# Designing a minibinder against a subtilisin inhibitor-like protein

The target is a subtilisin inhibitor-like protein from Antricoccus suffuscus.

Target sequence: MYPTVHIDHFQSPSGNLACMIIDDGSAPSSVRCDVLSHTFTPPQEPPGGCGATGFGSSIALAPGVPARFICAGDTVADPSLPVLAYGTTSVVGTFSCDSKEDGIVCADLGSGHWFRIAKASYSLN

Starting binder sequence: NLPSPEMIEEFRELMHEFNDQVEQAEKEFDEQGVSQEEQQEFIQDFQREKQKEYAERFREILKKYA

The two are predicted to dock like this:
């Protein structure tokens, strides 16, 4: 059994990844992770694009929607965030994020959609 | 409707298994010295195949705890 915590806004031990989970009724439920520095090539930006915001550094889940990169001109990263230690899982509502040295995996346990975000690669489902 | 500790552990174990396979594939391609573009294409294909398998196994866990 692995350690489980219940924090909704956290960073990886290196500080290169940060995630925010919203599931408290204040806004539509989601989990978003940002990577500050990455070597992977992001997917092609959708037509109409992100305008003045950015693309390629943020992946999100929402209920019933497959994981996808999103447009983001802001960041959820903050050096004061609690660290989600490697080998630890954070569960908030139906969302679960697992921290490993090679990246973070977040899943919506209600729908079975998930993503992995890391410096060198990503997975979308 | 909050997931149980048992359900969380099953999902966590499944995701650890998936991530380990991707990491292993990345190491093998890196050792072969292929270009980064070629490696990225192979890794995306590998992940796509594994995602189909793991998505089905996720759905089985959801049904088990429904």
């Amino acid at each position: 059994m692995y350690p489980t915590v219940h924090i909704d806004h956290f960073q990886s031990p290196s500080g290169n990844l940060a995630c925010m989970i919203i599931d408290d009724g204040s806004a539509p439920s989601s989990v978003r992770c940002d990577v500050l520095s990455h070597t992977f090539t992001p997917p092609q930006e959708p037509p109409g694009g992100c305008g003045a915001t950015g693309f390629g550094s943020s992946i999100a889940l929402a209920p019933g929607v497959p994981a996808r990169f999103i447009c983001a001109g802001d960041t959820v990263a903050d050096p004061s965030l609690p660290v989600l230690a490697y080998g630890t899982t954070s569960v908030v509502g139906t969302f679960s994020c697992d921290s490993k040295e090679d990246g973070i995996v977040c899943a919506d346990l209600g729908s079975g959609h998930w993503f992995r975000i890391a410096k060198a690669s990503y997975s979308l489902n | 409707n909050l997931p149980s500790p048992e359900m969380i552990e099953e999902f966590r174990e499944l995701m650890h298994e998936f991530n380990d396979q991707v990491e292993q594939a990345e190491k093998e391609f890196d050792e072969q010295g292929v270009s980064q573009e070629e490696q990225q294409e192979f890794i995306q294909d590998f992940q796509r195949e594994k995602q189909k398998e793991y998505a089905e196994r996720f759905r089985e866990i959801l049904k088990k705890y429904a």

All structures here are computer models, and the binding effects are predicted from them rather than measured.

## F58L

Q: F58, in the binder's second helix, rests against target W114. What does F58L do?

A: Computed binding holds level, and the parent sequence, the best design so far, is kept. Leucine only grazes target G112, W114 and N125, so this aromatic contact seems dispensable.

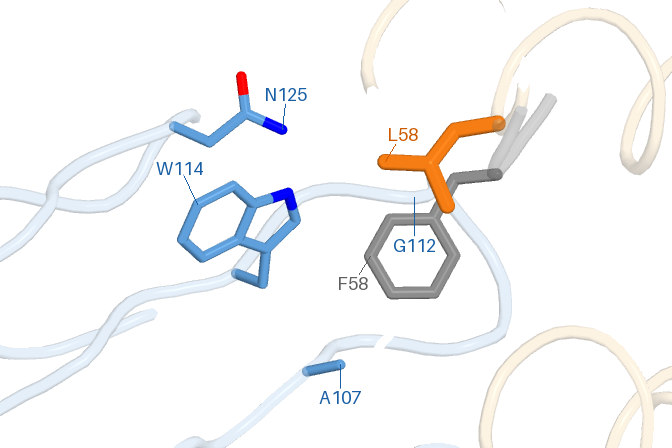
Binder substitution F58L near target A107, G112, W114 and N125, with the old side chain gray, the new one orange and target residues blue. Only one of the repeated predictions is pictured each time, with dashes for its possible hydrogen bonds; the text counts only contacts that most of the models share.

## E9F

Q: Binder E9, in the first helix, lies against target M1. How does E9F fare?

A: The prediction is essentially unchanged, so the parent sequence stays. Phenylalanine meets the same methionine, apparently with no net benefit, while binder Q40 loses its hydrogen bond to the target T41 backbone.

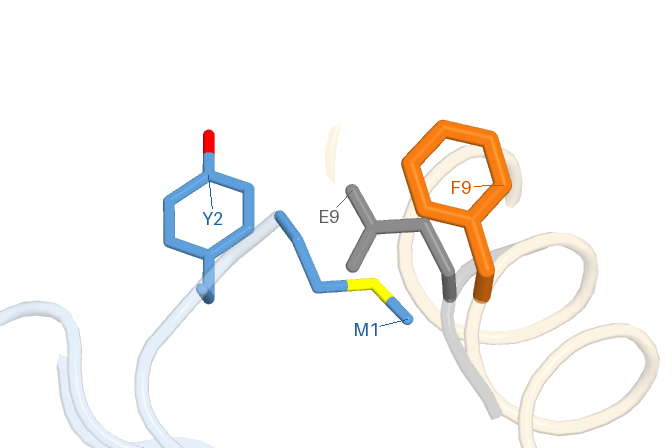
E9F beside target M1 and Y2.

## L2V, I8V and E9M

Q: Binder L2, in the N-terminal loop, touches target G93; first-helix I8 touches V91 and L109, and E9 touches M1. What follows from L2V, I8V and E9M?

A: The variant ties in the prediction and is not adopted. Binder V2 makes no lasting contact, V8 keeps only target V91, and M9 shifts to target Y2. Binder M7 picks up target L109, perhaps compensating, while binder E26 loses its salt bridge to target R116.

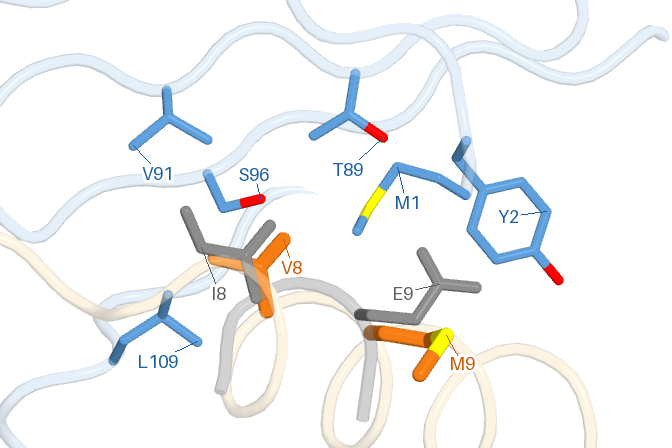
I8V and E9M with target M1, Y2, T89, V91, S96 and L109.

## R12A, E26L and Q40Y

Q: In the first helix, binder R12 touches target Y2, hydrogen-bonds to T89 and forms a salt bridge with D98, while binder E26 pairs with target R116 and S121. Second-helix Q40 hydrogen-bonds to target T41. What do R12A, E26L and Q40Y do?

A: Computed binding hardly moves, and the parent sequence stands. Alanine and leucine give up the polar bonds, but tyrosine lies against target F40 and T41 and keeps a backbone hydrogen bond. That packing, with new contacts from binder M7, E13 and H16, may offset the losses.

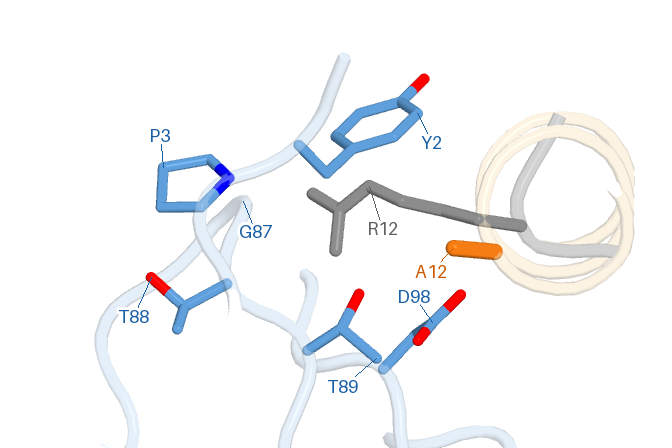
R12A among target Y2, P3, G87, T88, T89 and D98.

## Q44N

Q: Binder Q44, in the second helix, just brushes target Y122. What is the effect of Q44N?

A: Computed binding goes up, and this variant becomes the parent sequence. Asparagine also only brushes Y122, so its own contacts do not explain the gain. The effect may be indirect: binder Q40 trades a backbone hydrogen bond at target T41 for one at Y122, and binder E23 gains a salt bridge to target K100, although binder Q47 and Q51 lose backbone bonds.

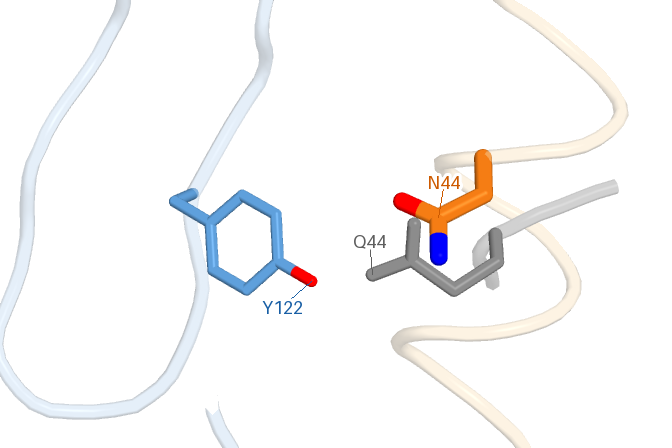
Q44N next to target Y122.

## Q47F

Q: Second-helix binder Q47 lies against target L124 and hydrogen-bonds to its backbone. Where does Q47F stand?

A: It comes out behind in the prediction and is dropped. Phenylalanine touches target N125 instead. Its ring cannot replace the amide's hydrogen bond, which probably costs it.

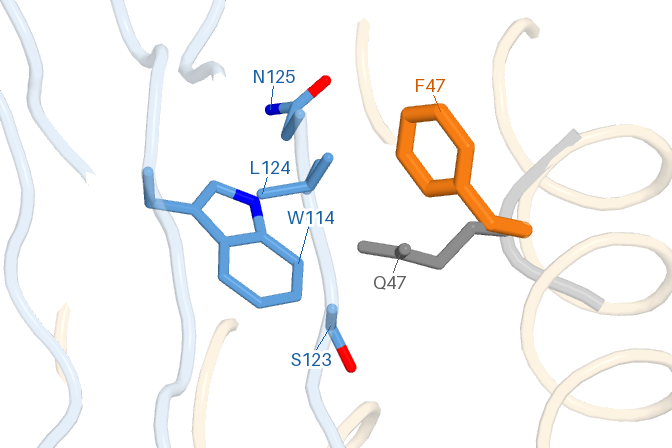
Q47F with target W114, S123, L124 and N125.

## L2E and N19D

Q: Binder L2 now has no persistent target partner, and first-helix N19 touches target W114. What happens with L2E and N19D?

A: Computed binding stays about even, leaving the parent sequence in place. Binder E2 hydrogen-bonds to target H6, and D19 forms salt bridges with target K100 and R116. The cost of stripping water from these charges may cancel their attraction.

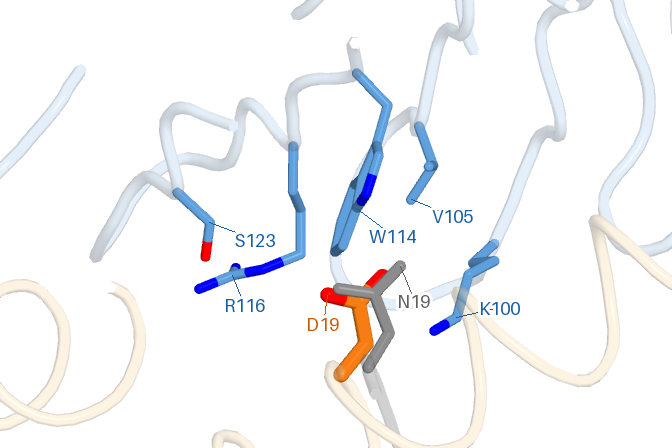
N19D amid target K100, V105, W114, R116 and S123.

## E23L

Q: First-helix binder E23 forms a salt bridge with target K100 and sits near the acidic D102. What does E23L bring?

A: This variant comes out ahead in the prediction and is carried forward. Leucine settles against D102. Removing the repulsion with a modestly sized neutral side chain seems worth more than the salt bridge.

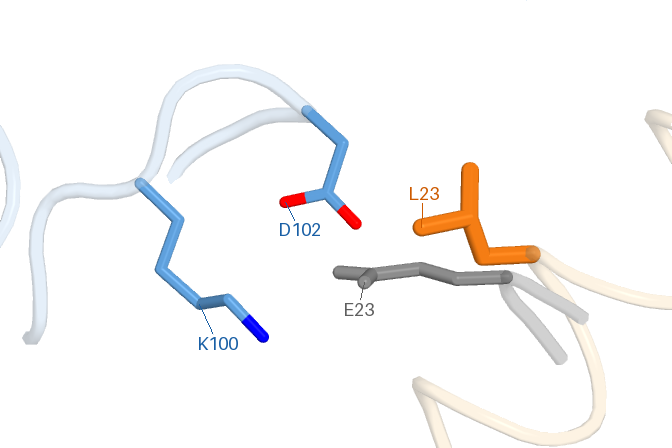
E23L beside target K100 and D102.

## M7F and Q36K

Q: First-helix binder M7 skims target L109, and second-helix Q36 hydrogen-bonds to target T39. How do M7F and Q36K perform?

A: Computed binding goes up sharply, and both enter the parent sequence. Phenylalanine sits firmly against L109, and lysine reaches target A120. Binder F11 also gains target W114, and binder N19 bonds to target S123. Fuller hydrophobic burial is a plausible cause, but neither substitution can be credited alone.

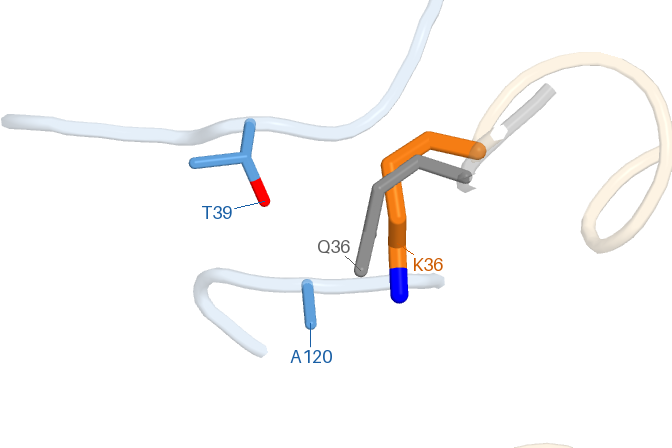
Q36K with target T39 and A120.

## L2F, D20Y and Q40L

Q: Binder L2 grazes target G93, first-helix D20 forms a salt bridge with target K100, and Q40 lies against target Y122, bonding to its backbone. What comes of L2F, D20Y and Q40L?

A: The variant comes out far behind in the prediction and is discarded. Binder F2 only skims target L109, while Y20 and L40 find no stable partner. Binder R12, N19 and E26 lose contacts too. Giving up polar bonds without gaining packing probably hurts, though the blame cannot be divided.

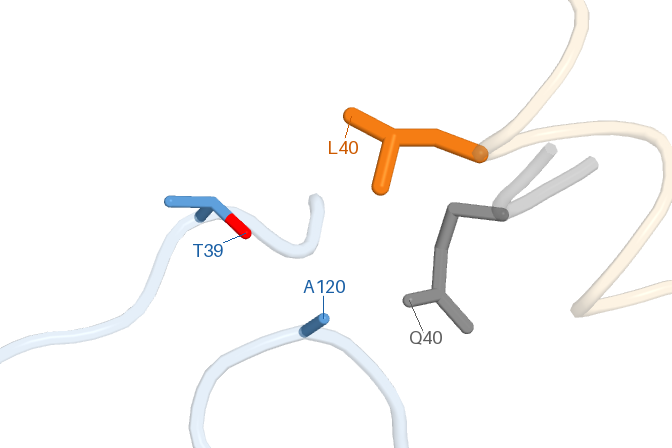
Q40L with target T39 and A120, the old binder laid onto the new pose.

## F7M, N19Q and L23E

Q: Binder F7 touches target L109, and binder L23 touches target D102. Between them, N19 lies against target W114 and R116 and hydrogen-bonds to R116 and S123. What do F7M, N19Q and L23E do?

A: Computed binding goes down steeply, so the parent sequence is retained. The variant cannot be placed reliably on the target, leaving its contacts unknown. Restoring the acid at 23 and losing the ring at 7 are both suspects, and the longer amide at 19 may contribute.

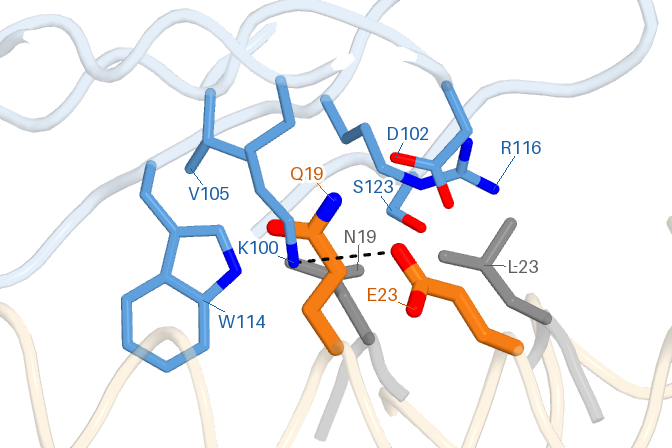
N19Q and L23E with target K100, D102, V105, W114, R116 and S123.

## M15L and N44A

Q: First-helix binder M15 spans target V105, A107 and W114, while binder N44 brushes target Y122. How do M15L and N44A compare with the parent sequence?

A: They come out behind in the prediction and are not kept. Leucine misses A107, alanine has no regular contact, and binder I8, E9 and F11 lose packing. Flexible methionine may fit this patch better than branched leucine, but N44A could also be responsible.

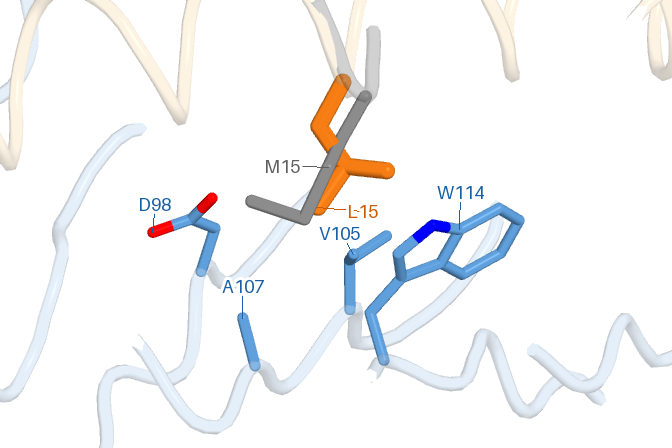
M15L with target D98, V105, A107 and W114.

## P3L, I8T and R12H

Q: Binder P3, in the N-terminal loop, touches target L109, and binder I8 touches V91 and L109. Binder R12 contacts target Y2 and bonds with T89 and D98. What results from P3L, I8T and R12H?

A: Computed binding goes down a long way, and the variant is set aside. Leucine keeps L109, but threonine scarcely reaches it. Histidine touches T89 and D98 and bonds to target S96, without the salt bridge. Since an earlier variant tolerated R12A, that bridge alone is an unlikely explanation; polar threonine beside a hydrophobic patch may matter.

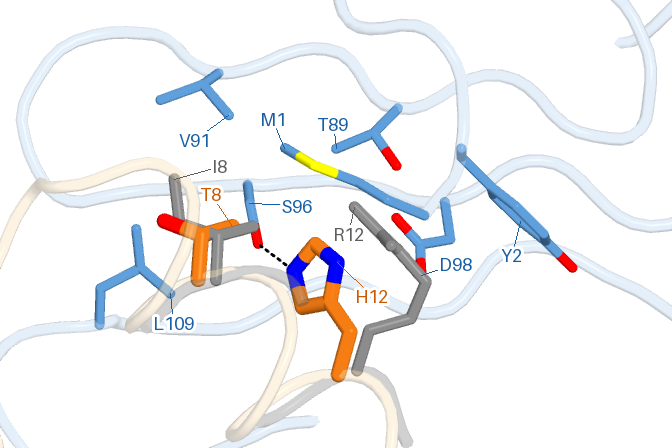
R12H and I8T with target M1, Y2, T89, V91, S96, D98 and L109.

## H16E, N19V and L62K

Q: First-helix binder H16 touches target Y2 and K100 and hydrogen-bonds to D98. Binder N19 contacts target W114, R116 and S123, and second-helix L62 skims target L109 and G110. What do H16E, N19V and L62K do?

A: Together they come out ahead in the prediction, giving a new parent sequence. Glutamate bonds to Y2 and forms a salt bridge with K100, which binder D20 gives up. Valine nestles against W114 and R116, and lysine hydrogen-bonds to the G110 backbone. These gains apparently outweigh the losses, including binder E26's bridge to R116, though their shares are unknown.

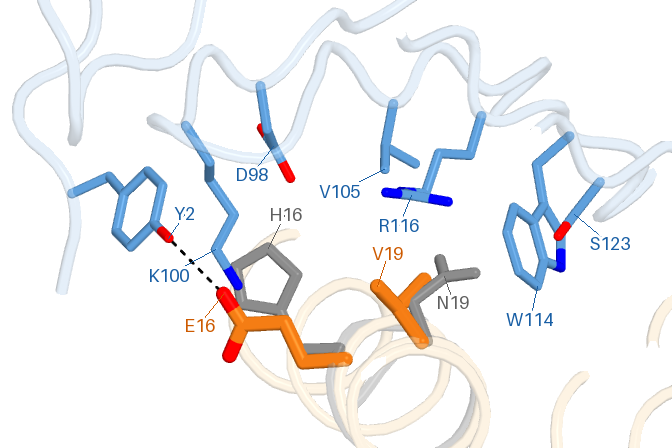
N19V and H16E with target Y2, D98, K100, V105, W114, R116 and S123.

## Q47W

Q: Binder Q47 now rests on target L124 and hydrogen-bonds to N125. What does Q47W do?

A: It comes out far behind in the prediction and is rejected. Tryptophan contacts target W114 and bonds to S123, and binder Y54 gains contacts, but binder F11 and F18 lose W114 and V19 loses target R116. The bulky ring seems to unseat the first helix.

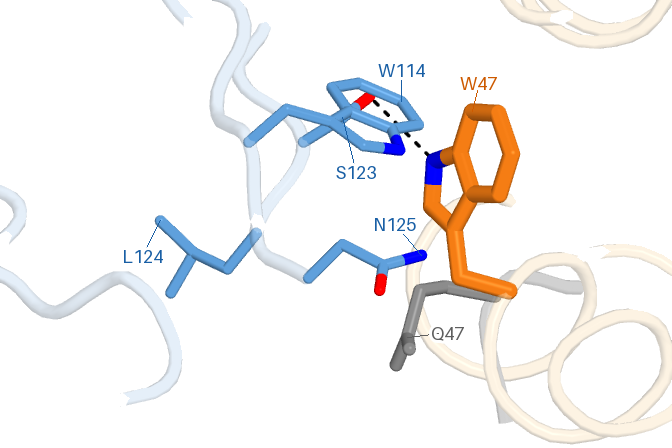
Q47W with target W114, S123, L124 and N125.

## L23Y

Q: Binder L23 lies against target D102. How does L23Y fare?

A: Computed binding goes down, so leucine stays. Tyrosine still touches D102, and binder E26 regains its bridge to target R116. These contacts do not explain the drop, but neutrality alone is evidently insufficient here.

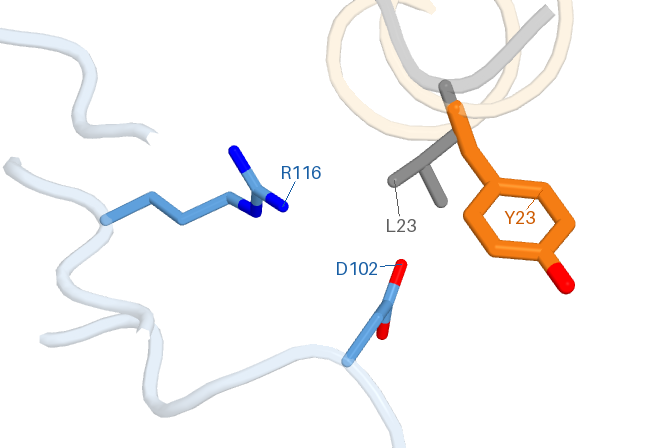
L23Y near target D102 and R116.

## V19Q

Q: Binder V19 sits against target W114 and R116. What is the effect of V19Q?

A: The variant comes out behind in the prediction, and valine is kept. Glutamine holds only W114; binder F11 loses that tryptophan and binder Q47 loses target L124, despite gains elsewhere. Valine, asparagine and aspartate all appear in viable models here and are all shorter, so length may be the problem.

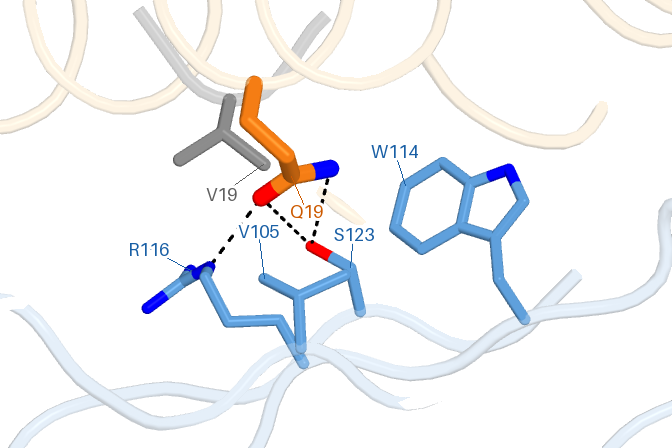
V19Q with target V105, W114, R116 and S123.

## The final design

The best design carries M7F, H16E, N19V, E23L, Q36K, Q44N and L62K. It comes out far ahead of the starting binder in the prediction, with a confidently modelled interface.

Final sequence: NLPSPEFIEEFRELMEEFVDQVLQAEKEFDEQGVSKEEQQEFINDFQREKQKEYAERFREIKKKYA

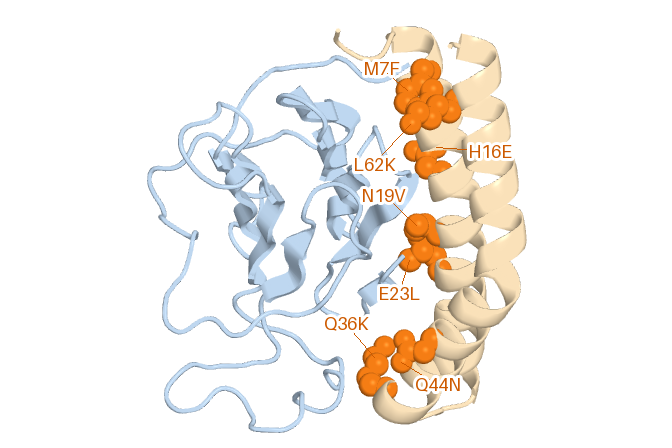
The final complex, with the target pale blue, the binder pale orange and side chains that differ from the start as orange spheres.

## What this target wants from a binder

The predictions favor hydrophobic cover over target V105, A107, L109 and W114, supplied by binder P3, F7, I8, F11, M15, F18 and V19. Position 19 seems best kept short, with valine preferred to glutamine.

Around that core, the favored model pairs binder R12 with target D98 and binder E16 with target K100, although added salt bridges do not guarantee a gain. Opposite target D102, binder position 23 does better with leucine than with glutamate or tyrosine.

On the second helix, the predictions favor glutamine at 47, bonding to the target's C-terminal end, and asparagine over glutamine at 44. Binder Q40 and K62 bond to the target backbone at Y122 and G110, and binder K36 reaches target A120, though none was tested alone. Binder positions 9 and 58 tolerate the single substitutions tried.

The clearest things to avoid, by these predictions, are aromatic rings at binder position 47, an acid or tyrosine at 23, and glutamine at 19. With less certainty, they also disfavor a polar residue at 8 and leucine at 15.